# Editing a nanobody against a Peptoniphilus DUF1659 protein

Target, a DUF1659 domain-containing protein from Peptoniphilus: MAKVNVSRKLKTKLNAGLGKNGKESYKTISLDRLEENVSTENALKVGEFIGKIVDKKVKSVTKVSEEEITSEL

Starting nanobody (VHH): QVQLVESGGGVVQAGGSLRLSCAASGSIANLVVMAWYRQAPGNVRRLVAAINLRSGRTNYEDSVRGRFTISRDNAENTVSLQMNSLKPEDTAIYYCNVLTYDERENELKNSWGQGTQVTVSS

Predicted structure:
């Protein structure tokens, strides 16, 4: 028999300005244990809320789901 | 690993006040943001207030702006949420959250508290 472990994260990519090569750079916020029912609108609101207090604009928000499948033995 | 302990929840009449506290311990060298979320029955967990531990900058969800104040005690790695003019709609479990900078992955990662119940009766 197999056991499935599920992990859900919300990853917010923030624009951190230009990097050393003159290309855009980013900083990521990883929030785990948010509810699986987080809407795309709520996910953006959380990212923008935090972006405002760290003074960075949101590039994107990604919902990440990961399943680990193992034997229970 | 960062451990968070919330306190100050309880039952209060509408129009009343409560003060929540959240103390951080453990691996606290790289704390960046501390925040309060709340979750009402049947709803998703929503951001309420947050504070940047470096700059002191704050942000509030619109429905609590002017009523709630987040503040930090720098000497104790503790944040507080002063909640005034409480309404029945503020009834929820309030969770403390912290964002810690992880140098290896170059990202901010969170830790959650266990939550404290706030109940506002009408």

The site combined a hydrophobic helix face (target Val46, Phe49, Ile50, Ile53) with an exposed strand edge (target Thr28 to Asp32). The binder's CDR2 and framework Leu47 met the helix, while CDR3 paired with the strand. Numbering is sequential along each chain, not an antibody scheme.

Every structure and binding effect here was computed, not measured. Each mutant was made from and compared with the reference, the best design so far, which changed only where stated. Edits are always in the binder.

## Mutant 1

With Arg57Trp, Lys109Gln and Asn110Tyr, predicted target engagement fell sharply. In CDR2, Arg57 had formed a salt bridge with target Asp55, which tryptophan cannot do. In CDR3, Asn110 had hydrogen-bonded to target Ser30 and Asp32, while Lys109 only grazed Ser30. The mutant could not be placed reliably, leaving the cause uncertain.

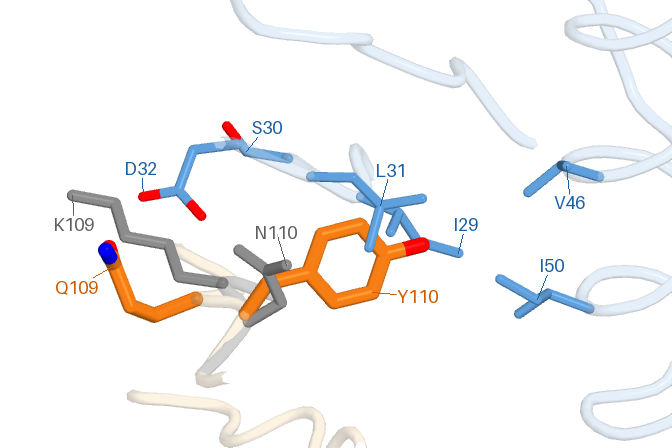
Asn110Tyr and Lys109Gln laid onto the earlier pose near target Ser30, Leu31 and Asp32, with old side chains gray, new ones orange and target residues blue. The close-ups each come from a single predicted structure, whose polar contacts are dashed; the description keeps to bonds found in a majority of the models.

## Mutant 2

Val33Ile, Asn97Trp and Leu108Tyr gave a modelled interface that was likely worse than the reference's. Ile33 in CDR1 and Trp97 in CDR3 made firmer contact with target Ile53 and Leu31, respectively. However, Tyr108 lost leucine's backbone bonds to target Thr28 and Ser30, and binder Asn110 lost its own to Ser30. The added packing apparently did not compensate for the disrupted strand pairing.

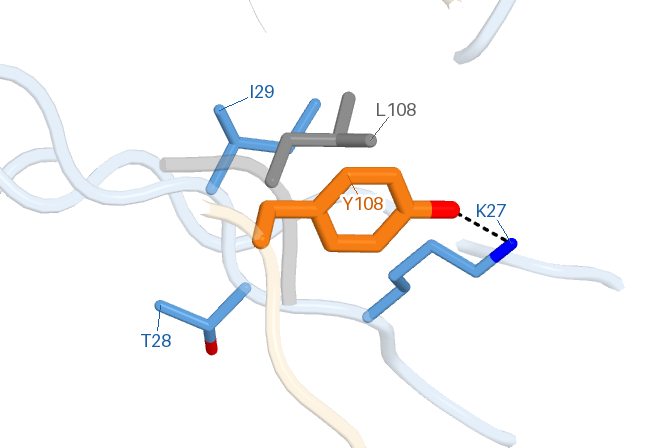
Leu108Tyr beside target Lys27, Thr28 and Ile29.

## Mutant 3

Arg57Trp, Tyr101Phe and Glu107Asp were together predicted to be detrimental to binding. No dependable pose emerged. Binder Tyr101 had only brushed target Lys27, but Arg57 and Glu107 had formed salt bridges with target Asp55 and Lys11. Removing the first charge and shortening the reach of the second may have weakened both ends of the interface.

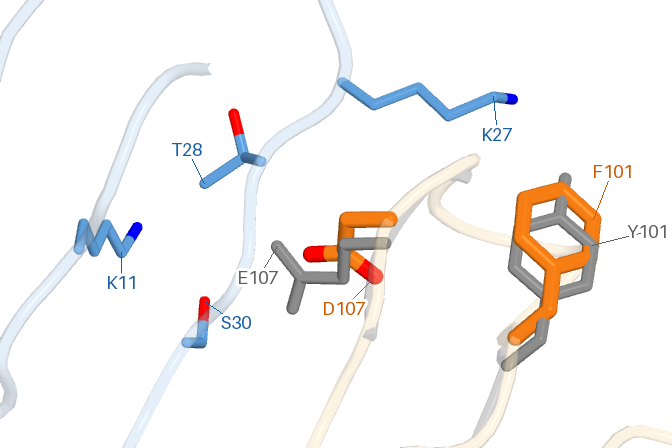
Glu107Asp and Tyr101Phe near target Lys11, Lys27 and Thr28.

## Mutant 4

In the Val33Gly, Leu108Phe and Asn110Arg mutant, predicted recognition was far poorer. Glycine removed a side chain near target Ile53 and Val54, while both strand-pairing residues grew larger. Arginine might have suited target Asp32 by charge, but the placement was too uncertain to show any such pairing.

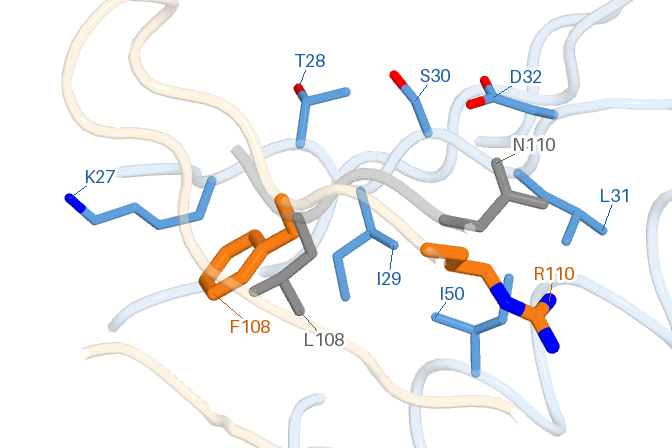
Leu108Phe and Asn110Arg along target Thr28 to Asp32.

## Mutant 5

Under Arg57Asp, Asn59Leu and Leu108Ile, the computed interface became much weaker, with no settled pose. Aspartate put a negative charge where arginine had paired with target Asp55, plausibly causing repulsion. Leu59 could not reproduce asparagine's side-chain hydrogen bonding at target Phe49, and Ile108 added branching beside the paired backbone.

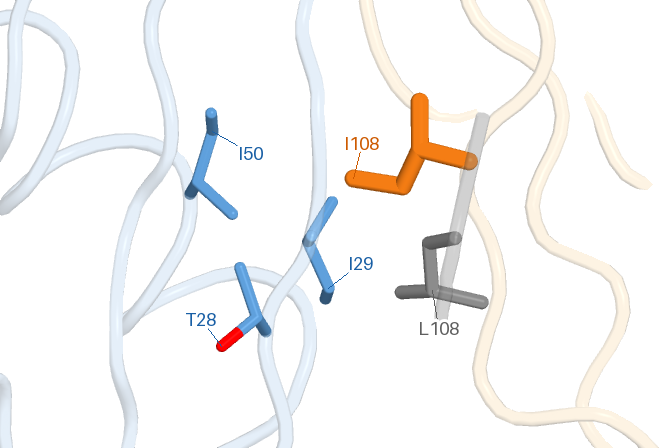
Leu108Ile near target Thr28, Ile29 and Ile50.

## Mutant 6

The Ala29Ser, Leu108Ser and Asn110Asp mutant was expected to bind more weakly than the reference. Binder position 29 stayed out of contact, and Ser108 still bonded to the target strand. Asp110 lost asparagine's backbone bond to target Ser30 and brought a like charge close to target Asp32, a plausible contributor to the decline.

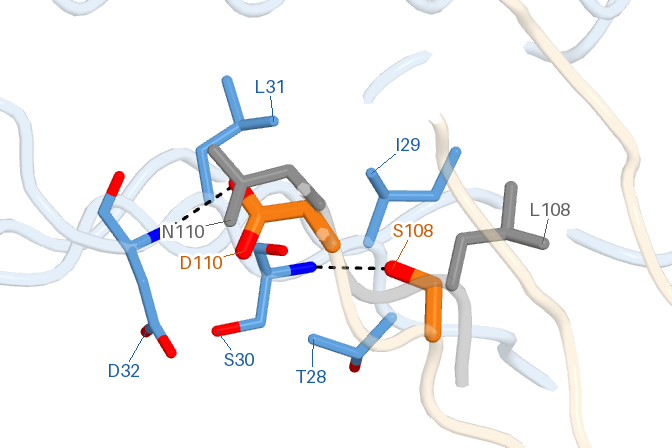
Leu108Ser and Asn110Asp beside target Thr28, Ser30 and Asp32.

## Mutant 7

Val33Trp, Asn59Met and Tyr101Asp reduced predicted engagement. Binder Asn59 had rested against target Phe49 and Ile53 while hydrogen-bonding to the Phe49 backbone, and methionine offered packing without that polar group. Trp33 may have crowded the helix, and Asp101 replaced a ring near target Lys27. Without a trustworthy pose, these readings remained tentative.

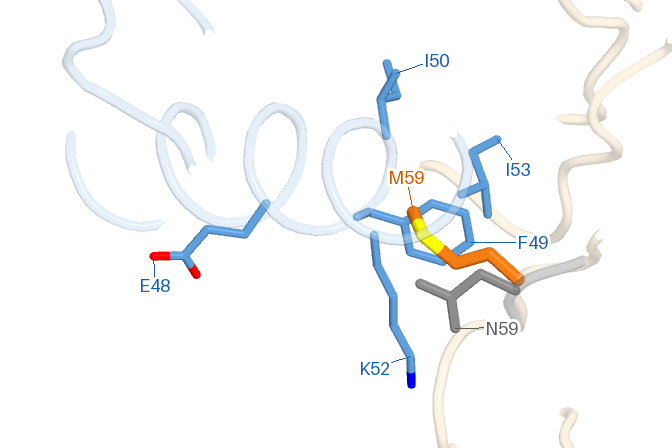
Asn59Met laid onto the earlier pose near target Phe49 and Ile53.

## Mutant 8

For Ala50Tyr, Thr58Leu and Leu108Phe, the modelled interface was likely far worse, and its geometry was unresolved. Binder Ala50 in CDR2 had sat directly against target Phe49, perhaps leaving no room for a ring. Thr58 had been marginal, while Phe108 added bulk beside target Ile29.

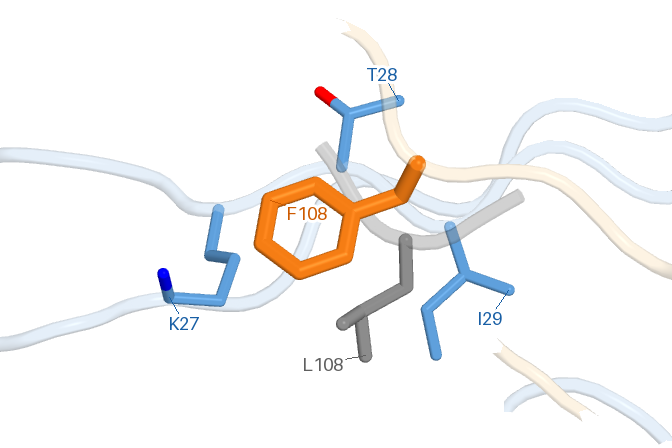
Leu108Phe laid onto the earlier pose near target Lys27, Thr28 and Ile29.

## Mutant 9

Ala29Ser, Val33Ile and Glu105Asp were predicted to be roughly neutral for binding. Binder positions 29 and 105 made no lasting contact, and Ile33, like valine, only skimmed the helix. Binder Glu107 gained a hydrogen bond to target Ser30, while Ala50 lost contact with target Phe49. The edits were not carried forward.

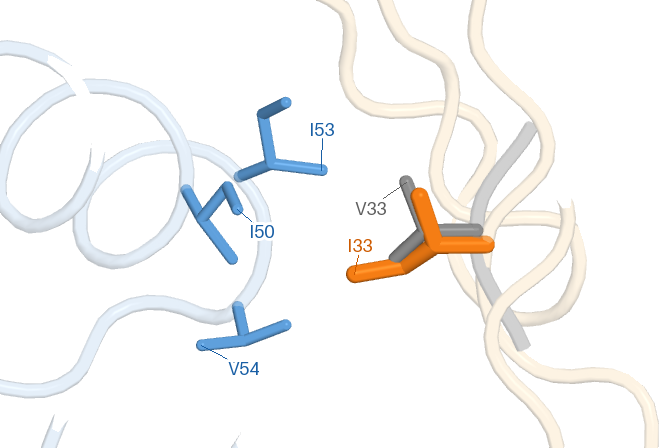
Val33Ile near target Ile50, Ile53 and Val54.

## Mutant 10

In the Asn52Gln, Arg57Met and Asn110Asp mutant, computed recognition was much poorer. Gln52 lengthened a side chain that had bonded to the backbone of target Ile53. Met57 removed the charge facing target Asp55, and Asp110 again introduced an acid near target Asp32. The pose was too uncertain to separate these possible costs.

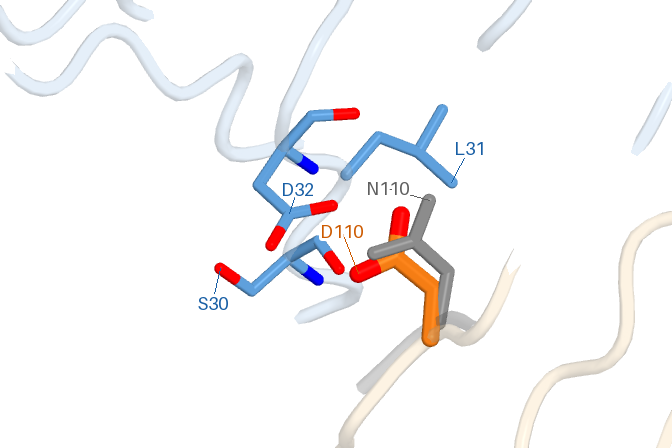
Asn110Asp laid onto the earlier pose near target Ser30, Leu31 and Asp32.

## Mutant 11

Under Asn52Gly, Ser55Asn and Glu105Asp, the predicted interface became neither stronger nor weaker. Gly52 gave up the hydrogen bond to the backbone of target Ile53, but neighboring binder Asn55 supplied one, suggesting that CDR2 could provide it from either position. Asp105 stayed clear of the target. The reference was retained.

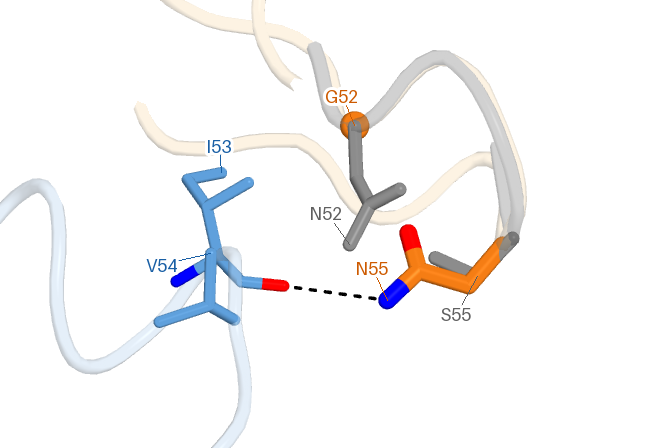
Asn52Gly and Ser55Asn beside target Ile53 and Val54.

## Mutant 12

The Thr100Lys, Asp102Asn and Asn106Asp mutant was expected to bind more strongly, and it became the reference. All three edits lay in CDR3, where positions 100 and 102 still made no steady contact. Asn106 had only grazed the strand, whereas Asp106 hydrogen-bonded to target Ser25 and paired backbones with target Lys27. Extended pairing was a plausible explanation, although no edit was tested alone.

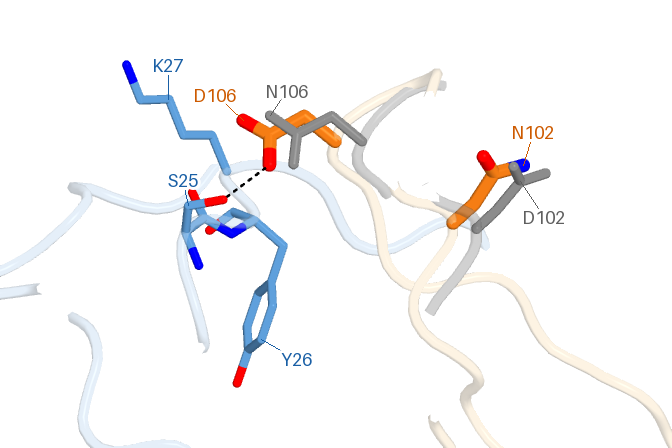
Asn106Asp and Asp102Asn near target Ser25, Tyr26 and Lys27.

## Mutant 13

With Arg54Ser, Glu107Gly and Lys109Asn, predicted engagement was reduced. Binder position 54 remained out of contact, and position 109 still only brushed target Ser30. Gly107 lost most of glutamate's packing against target Thr28, and its flexibility may have loosened the paired stretch of CDR3.

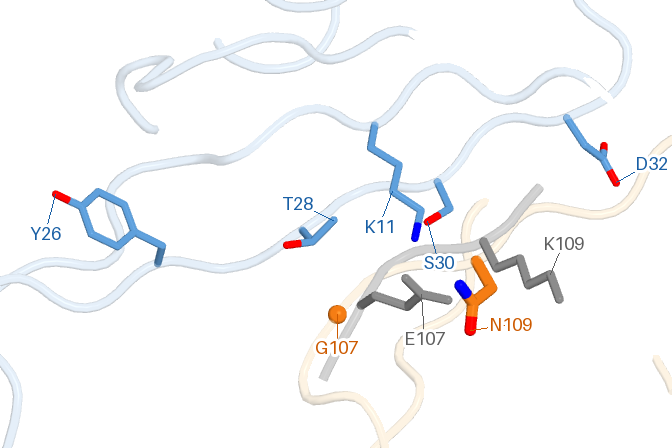
Glu107Gly and Lys109Asn near target Thr28, Ser30 and Asp32.

## Mutant 14

Val33Phe, Arg54Asn and Asn110Tyr gave a modelled interface that was likely much worse, with no credible placement. Binder Arg54 had made no stable contact. Val33, however, had rested on target Ile53, and Asn110 on target Leu31, so the two aromatic rings may have overfilled occupied spaces.

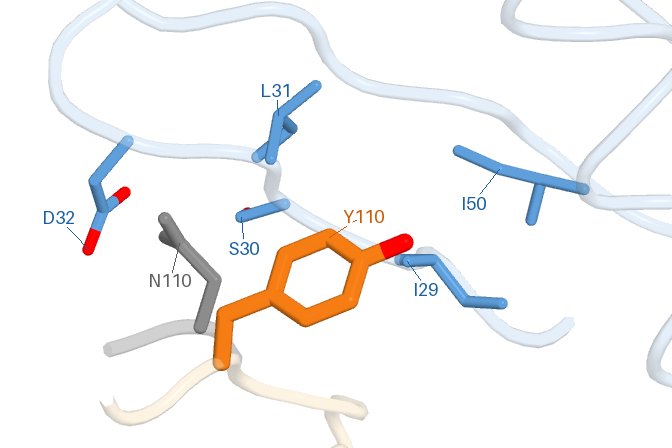
Asn110Tyr near target Ser30, Leu31 and Asp32.

## Mutant 15

Thr58Ile, Leu108Met and Asn110Arg were predicted to be detrimental to binding. The pose shifted: Met108 paired with target Ser30 and Asp32 instead of Thr28 and Ser30, and Arg110 formed a salt bridge with target Glu35. Ile58 made no contact. Binder Leu47 and Ala50 both lost their packing on target Phe49, which may have outweighed the gains.

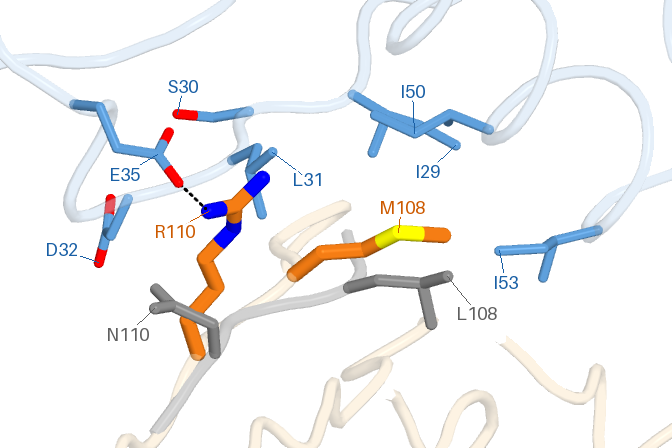
Leu108Met and Asn110Arg near target Ser30, Asp32 and Glu35, with the old binder laid onto the new pose.

## Mutant 16

In the Val32Ile, Arg54Tyr and Asn110Tyr mutant, predicted recognition was far poorer. Binder Val32 in CDR1 had lain against target Tyr26, while Arg54 had no regular partner. As in both earlier mutants carrying Tyr110, no reliable pose formed. This suggested that the ring fitted the strand edge badly, though other edits always accompanied it.

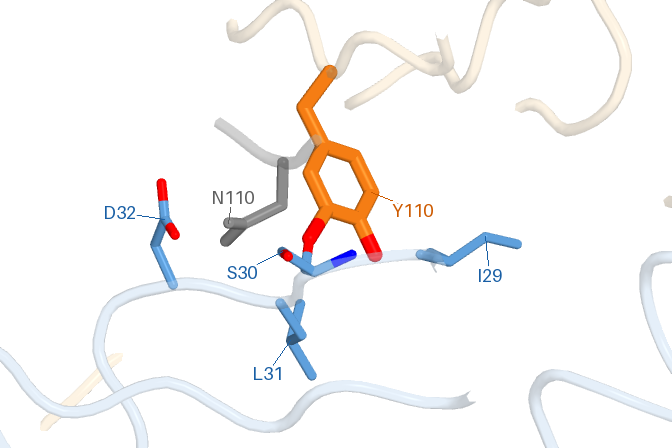
Asn110Tyr beside target Ile29 to Asp32.

## Mutant 17

Under Val33Ile, Arg104Tyr and Leu108His, the computed interface became stronger, making this the reference. The pose shifted, with Ile33 reaching target Val54 as well as Ile53. Binder Leu99 gained packing on target Leu31, and framework Arg46 formed a salt bridge with target Glu35.

Neither Tyr104 nor His108 held a steady contact, and binder Asn110 lost its backbone bond to target Ser30. The original strand pairing was therefore replaceable. Ile33 had also appeared in a weaker and a neutral mutant, so the gain probably depended on the combination.

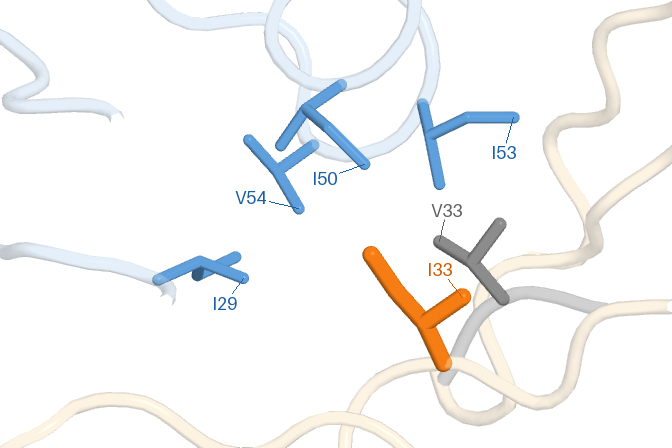
Val33Ile near target Ile50, Ile53 and Val54.

## Mutant 18

The Ile28Thr, Asn52His and Lys109Pro mutant was expected to bind more strongly and became the reference. Lys109 had only skimmed target Ser7 and Lys9, whereas Pro109 nestled against target Lys9, Ser30, Leu31 and Asp32. Binder Glu105 and Glu107 gained backbone hydrogen bonds to target Lys11 and Lys9, perhaps because proline stiffened CDR3.

His52 kept the packing on target Ile53 but lost the hydrogen bond to its backbone, which binder Arg57 took up. Binder Thr28 made no contact. The individual contributions were not separated.

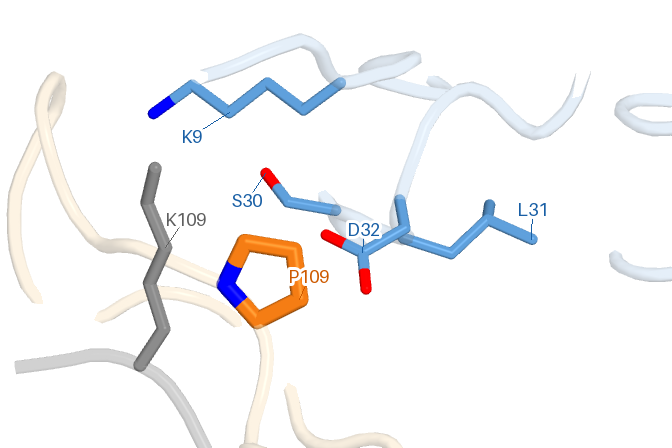
Lys109Pro against target Lys9, Ser30, Leu31 and Asp32, with the old binder laid onto the new pose.

## Final design

Mutant 18 was the best overall, with a confidently modelled interface and far better predicted binding than the start. It carried the edits of mutants 12, 17 and 18.

Final sequence: QVQLVESGGGVVQAGGSLRLSCAASGSTANLVIMAWYRQAPGNVRRLVAAIHLRSGRTNYEDSVRGRFTISRDNAENTVSLQMNSLKPEDTAIYYCNVLKYNEYEDEHPNSWGQGTQVTVSS

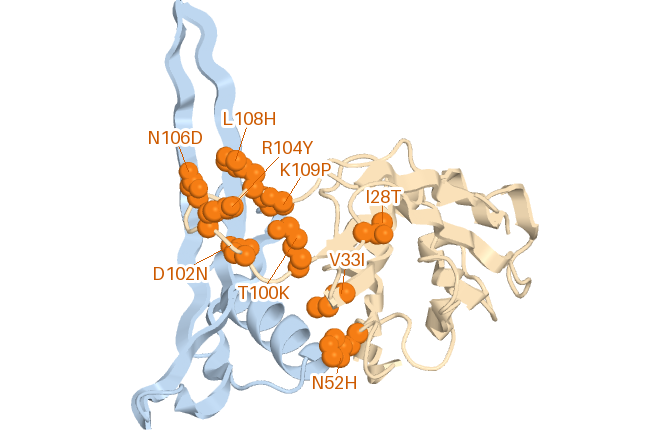
The final complex, with the target pale blue, the binder pale orange and side chains that differ from the start as orange spheres.

## What the predictions favored

On the helix, the predictions favored modest side chains covering target Phe49, Ile50, Ile53 and Val54: binder Ile33, Leu47, Ala50 and Asn59, with His52 alongside. They favored a hydrogen-bond donor for the backbone of target Ile53, and positive residues near the target's acids, with binder Arg57 at Asp55 and Arg46 at Glu35.

On the strands, they favored a CDR3 combining packing with backbone hydrogen bonds. Binder Leu99 covered target Ile29 and Leu31, and Tyr101 covered target Lys27 and Ile29. Polar Asn102 bonded to target Thr28 and Ser30, while the backbones of Glu105 and Glu107 engaged target Lys11 and Lys9. Compact Pro109 and framework Trp112 met target Asp32.

Features to avoid were aromatic rings at binder positions 33 and 50, loss of Arg57 or Asn59, glycine at 107, and tyrosine, arginine or aspartate at 110. Each appeared only in combinations with weaker predicted binding, so these cautions remained inferences.